Target, the bacterial flagellar P-ring formation protein FlgA: MLRCLVLALLASPSFAESVVATRTLRPNTVIGPEDLTVVDASLPGALTDPAAALGLETRVAIYAGRPILPANLGTPTLVQRNQLVTLIYLAGGLAISTDGRALARGSAGETVRVINIASRTTVSGRIGPDGAVYVGWGE

Starting nanobody, numbered sequentially along the chain: DVQLQESGGGLVQAGGSLRLSCAASGSIESFLVSGWWRQAPGKEREFVARIVNPVTTTLADSVKGRFTISIDSAENTLALQMNRLKPEDTAVYYCFALDYSEYWGQGTQVTVSS

In silico complex, binder last:
Amino acid sequence: MLRCLVLALLASPSFAESVVATRTLRPNTVIGPEDLTVVDASLPGALTDPAAALGLETRVAIYAGRPILPANLGTPTLVQRNQLVTLIYLAGGLAISTDGRALARGSAGETVRVINIASRTTVSGRIGPDGAVYVGWGE
Amino acid sequence: DVQLQESGGGLVQAGGSLRLSCAASGSIESFLVSGWWRQAPGKEREFVARIVNPVTTTLADSVKGRFTISIDSAENTLALQMNRLKPEDTAVYYCFALDYSEYWGQGTQVTVSS
């Protein structure tokens, strides 16, 4: 009788699991499945499912056994400061590409300033998932 | 504080399709991660699909080729298109969003009859 009641109670709990690092993760590490494990505890602020963190990048060091906090994660850096990038101008279904130099680091979807190398003008564009920078994206 | 509201669940025959939507009180495109998890009766919650903003998608192996995840910017919703549904897809489906905190919807029931 007592075992049936305990099973029913276990079916009620919300998400009492927390994601922790299996090993120390340096800053700017892209998280893989080997970097995460789940503990049966509700750690303050920790992610509750490791699938939420896969492919994200650490912004600070996370020591082995420490909780994975969303505030310490970001999208993977695709563009570094001073990196040569493909600069793509989108207008009216036309795409024109040229070489650019990024003025800041950034991840997919972020806006970055880029020097068009040929014209020496500076433009703002959005970083695509391919690492190119798009001017006029979402117009 | 972010609020997520799922819709589109229901009863469907095996082989059928459903489209789930998740409306967010904030801009869905501003989240680091948005996605869908599901929980079948007596089972642990499992990952279904996610977008790492803006366009990187990942699907669980069990749903690849059948499910598609997308963001509708005009409606400010996260969508899950579910095709060729199987009885094993029967679960409560939860919308998930991540920025500085985790946010979960209340869930919507999907039932696939044989």

The site is largely nonpolar. The nanobody's framework meets target D49 and the helical A51 and A52, while CDR3 lies against target L47, T48, P70 and A71. CDR1 and CDR2 share target L56, with CDR1 extending to target L73–T75 and CDR2 to target A108, G109 and P129. All structures and binding effects here are computed, not measured.

The starting design serves as the first template, and the first mutant is D99→N in CDR3, where the aspartate only grazes target P70. Predicted binding stays about where it was. The asparagine grazes the same proline, so the charge probably matters little here.

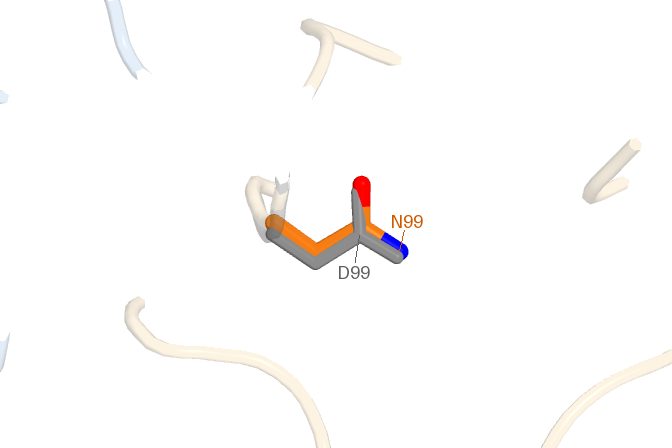
D99→N, with no target residue near enough to draw; close-ups show the old side chain in gray, the new in orange and target residues in blue. Dashes in these pictures mark polar contacts in a single prediction; the text goes by what most predictions agree on, which may be fewer bonds.

L98→Y replaces a CDR3 leucine that rests against target L47 and P70. From what the model says, it likely diminishes binding. The mutant has no reliable placement on the target, but a rigid aromatic ring may be too bulky for this spot.

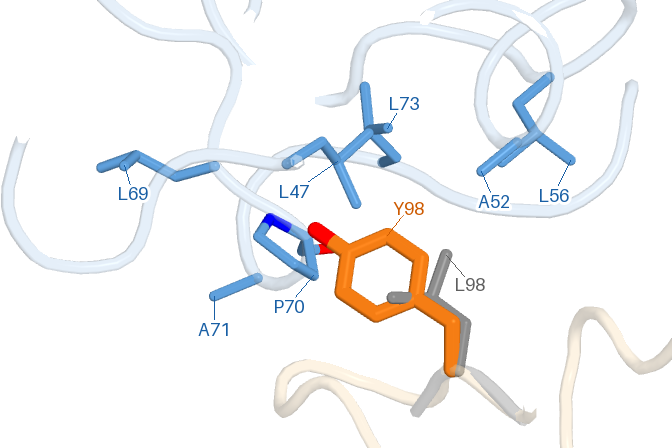
L98→Y, laid onto the template's pose, with target L47, A52, L56, P70 and neighbors.

R50→N + P54→T alters CDR2, where the arginine hydrogen-bonds to the backbone of target L54 and the proline sits against target A108 and G109. According to the prediction, the pair makes the binder far worse at holding the target. No dependable pose emerges. Asparagine is probably too short to reach that backbone, though the threonine could also contribute.

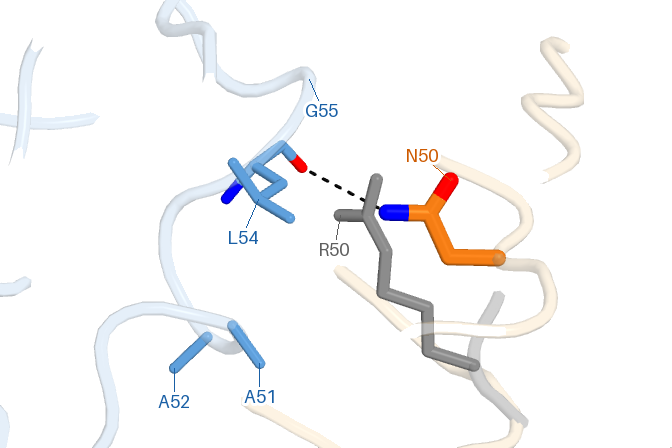
R50→N, with target A51, A52, L54 and G55.

L32→H + Y100→S replaces a CDR1 leucine lying across target L56 and L73–T75, and a CDR3 tyrosine touching target A71. Binding is predicted to go down. The model cannot settle on a pose. A polar histidine may suit the leucine's nonpolar surroundings poorly, but the two effects cannot be separated.

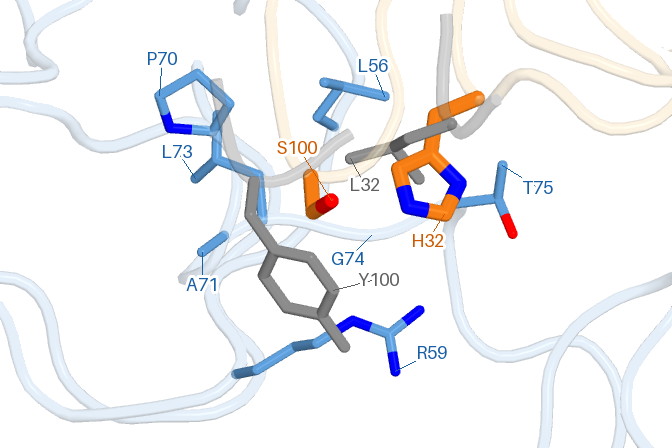
L32→H + Y100→S, with target L56, A71, L73–T75 and neighbors.

Y100→N changes only that tyrosine beside target A71. The model suggests it has little effect on binding. The asparagine just brushes target P70 and A71, so the ring seems dispensable, which casts more suspicion on the histidine in the previous mutant.

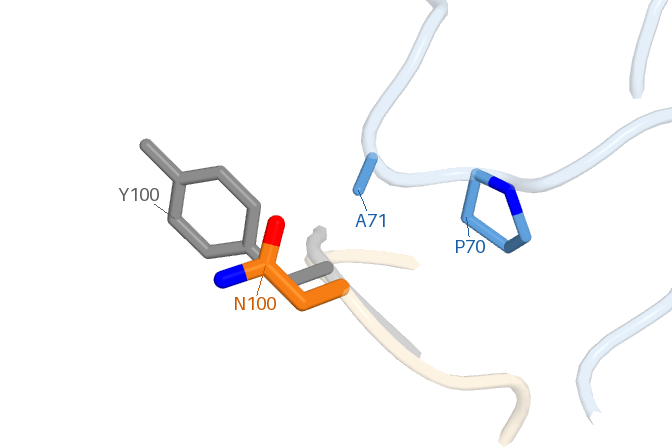
Y100→N, with target P70 and A71.

R50→H + V55→L replaces the arginine bonded to the target's L54 backbone and a CDR2 valine against target P129. The prediction has this binder much worse at holding the target. Its position is uncertain. Histidine lacks arginine's reach, and the larger leucine might also crowd the target.

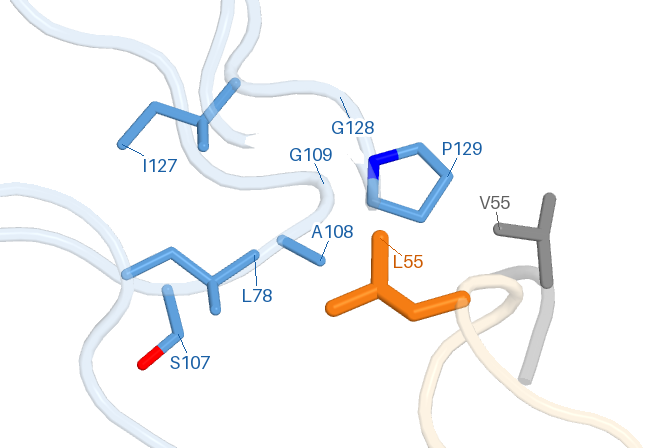
V55→L, laid onto the template's pose, with target A108, G109, P129 and neighbors.

R50→G + L98→A strips away the same arginine and the leucine against target L47 and P70. Computed binding falls sharply. No credible pose remains, plausibly because both a hydrogen-bond donor and a nonpolar contact are gone. Every R50 replacement so far fares badly, though always alongside another mutation.

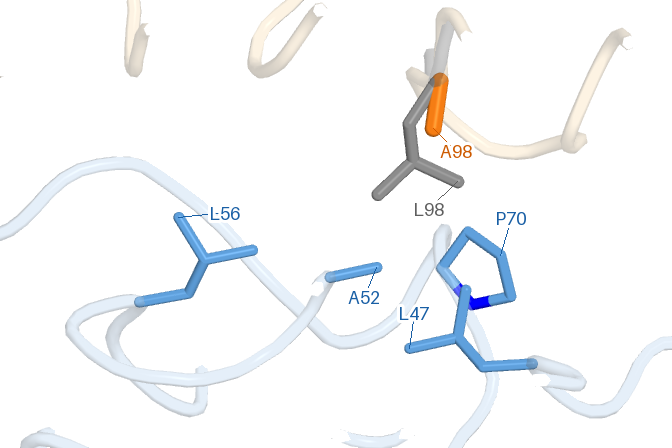
L98→A, laid onto the template's pose, with target L47, A52, L56 and P70.

L98→M + D99→W changes the neighboring CDR3 residues that face target P70, the leucine closely and the aspartate faintly. By the model's account, this likely diminishes binding greatly. With no trustworthy pose, the cause is open: methionine may fit less snugly, or tryptophan may disturb the loop.

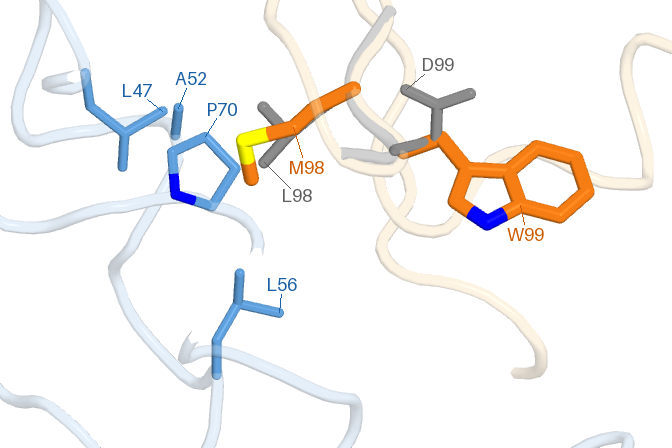
L98→M + D99→W, laid onto the template's pose, with target L47, A52, L56 and P70.

V52→I + L98→V enlarges a CDR2 valine on target L56 and shortens the leucine on target L47 and P70. As predicted, the binder is no better or worse at holding the target, so the starting design remains the template. The isoleucine adds target G55 and T75, and the new valine keeps the leucine's partners. However, binder L32 loses target T75 and binder W37 loses target A52, so gains and losses may cancel.

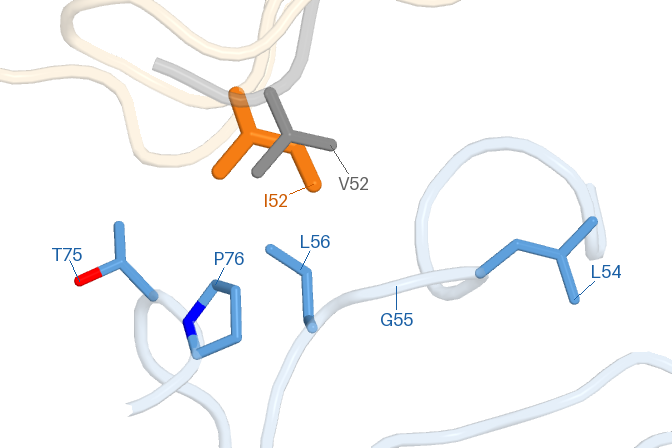
V52→I, with target L54–L56, T75 and P76.

T56→I + D99→S replaces a CDR2 threonine that has no consistent target contact and the aspartate near target P70. Predicted binding goes up, and this mutant becomes the template. The isoleucine settles against target P76 and A108, while the serine still only skims P70 and binder Y100 loses its packing on target A71. The new nonpolar contact is the likelier cause, although neither mutation is tested alone.

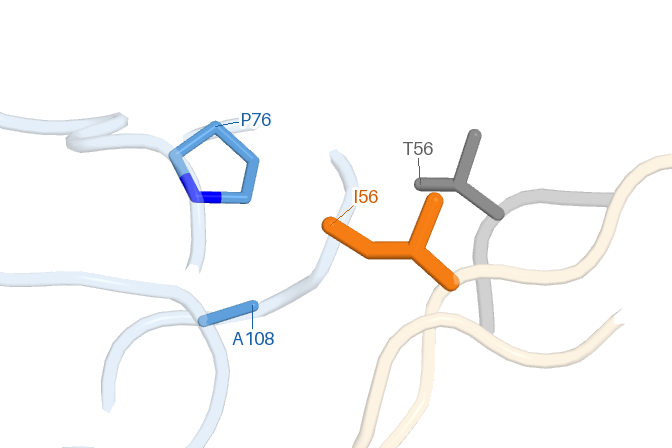
T56→I, with target P76 and A108.

V52→I now comes by itself, at a valine that touches target L56 and T75 in this template. From what the model says, it likely enhances binding, and it is carried forward. The isoleucine retains both partners and adds target G55, suggesting that the extra carbon fills spare room. Earlier, L98→V may have masked this benefit, but the template also differed.

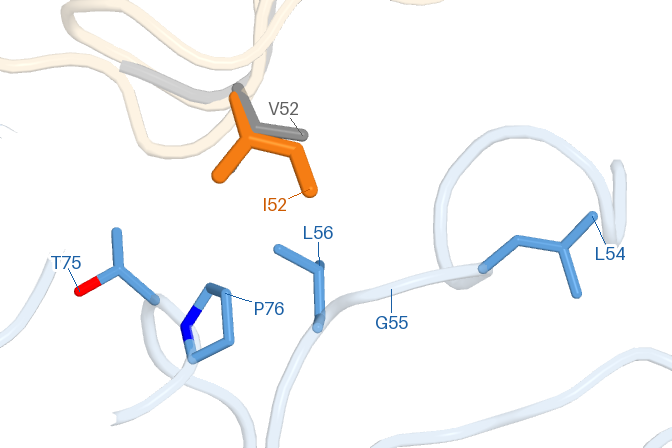
V52→I, with target L54–L56, T75 and P76.

N53→G removes a CDR2 side chain that hardly reaches target T75. According to the prediction, it makes the binder better at holding the target, and the template takes it on. The glycine itself adds no contact. Instead, binder E29 forms a salt bridge with target R126, binder V55 meets target G109, and binder I56 meets target P129. Glycine's backbone freedom may let the loops seat more closely.

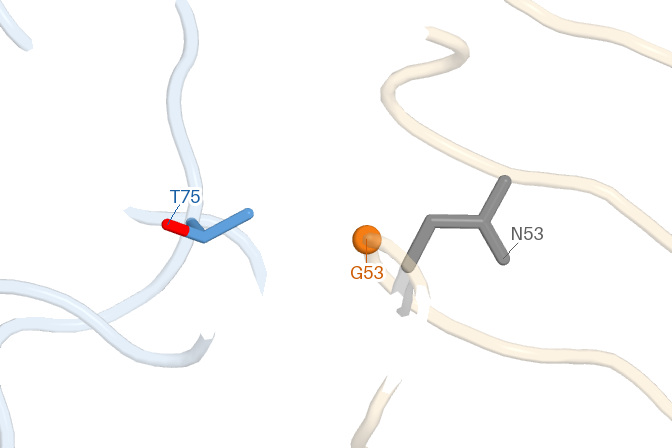
N53→G, with target T75.

I52→M + P54→G replaces the isoleucine on target G55, L56 and T75, and a proline that now only brushes target R126. Computed binding rises, and both mutations enter the template. The methionine keeps target G55 and L56 and trades T75 for P76. The new glycine scarcely touches target R126, but binder G53 gains a backbone hydrogen bond to that arginine and binder V55 packs against it, while binder R50 loses some packing on target L54. A more pliable loop may explain the gain, though the methionine could share the credit.

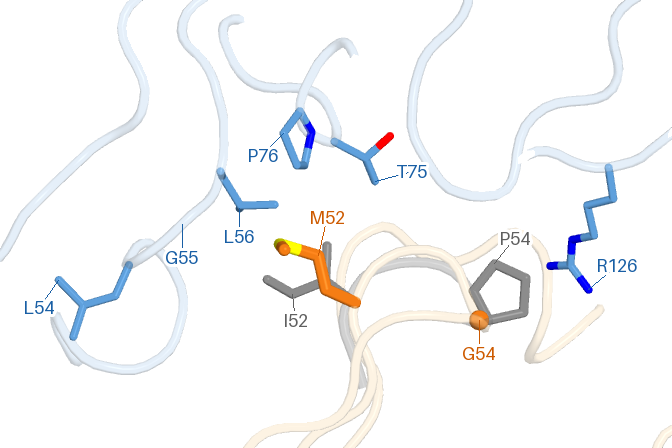
I52→M + P54→G, with target L54–L56, T75, P76 and R126.

L32→W + Y100→R replaces the leucine, now on target L73 and G74, and the tyrosine, now at the fringe of target P70. The model indicates that this likely weakens binding, so the template stands. The tryptophan spreads onto target P70 and T75 as well, and the arginine only grazes P70 and A71. Yet binder G53 and V55 lose their contacts with target R126, so the bulky ring may be shifting CDR2 out of place.

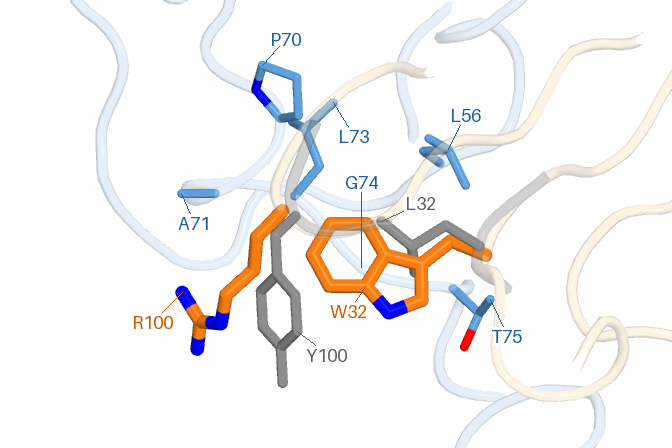
L32→W + Y100→R, with target L56, P70, A71 and L73–T75.

L98→P + Y100→P replaces the leucine on target L47 and P70 and that same peripheral tyrosine. The pair is predicted to leave the binder far worse at holding the target. Binder P98 keeps target L47 but loses P70, which binder P100 barely reaches. Prolines restrict the backbone and lack an amide hydrogen, so they may also distort CDR3.

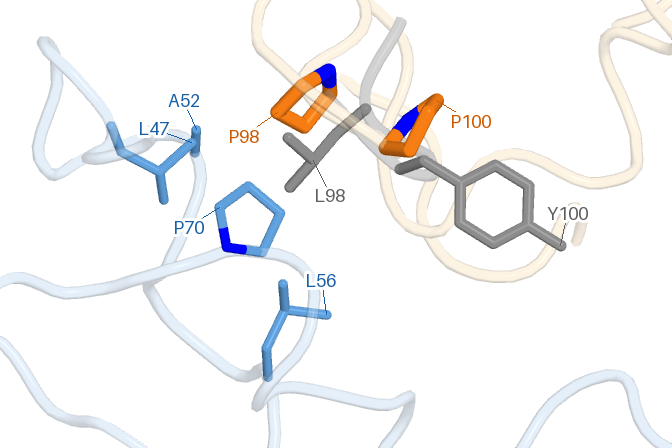
L98→P + Y100→P, with target L47, A52, L56 and P70.

The best design overall carries V52→M + N53→G + P54→G + T56→I + D99→S. It is predicted to bind far better than the starting nanobody, with a confidently modelled interface.

Final sequence: DVQLQESGGGLVQAGGSLRLSCAASGSIESFLVSGWWRQAPGKEREFVARIMGGVITTLADSVKGRFTISIDSAENTLALQMNRLKPEDTAVYYCFALSYSEYWGQGTQVTVSS

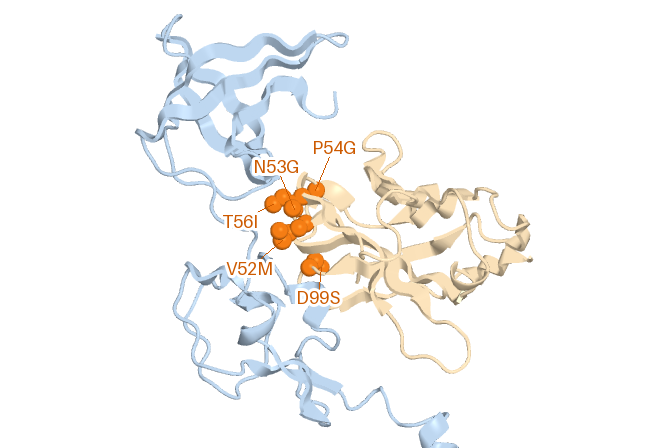
The final complex, with the target in pale blue, the binder in pale orange and side chains that differ from the start as orange spheres.

Against FlgA, the predictions favor a flexible CDR2 with nonpolar side chains: methionine or isoleucine at binder 52 over target G55 and L56, valine at 55 by target P129 and W137, and isoleucine at 56 against target P76 and A108. Glycines at binder 53 and 54 go with closer contact to target R126, which binder E29 meets with a salt bridge. The predictions also favor keeping binder R50 for its hydrogen bonds to the target backbone, and medium, branched aliphatic residues at binder 32 and 98, facing target L73 and G74, and L47 and P70, respectively.

Binder V33, W37, F47, F96 and E102 complete the interface around target L47–A52 and L56, but are never varied. Binder 99 and 100 are peripheral and tolerate small polar residues. The predictions argue against an aromatic ring at binder 98 and, on the evidence of paired mutations only, against shortening R50, placing histidine or tryptophan at 32, or putting prolines into CDR3.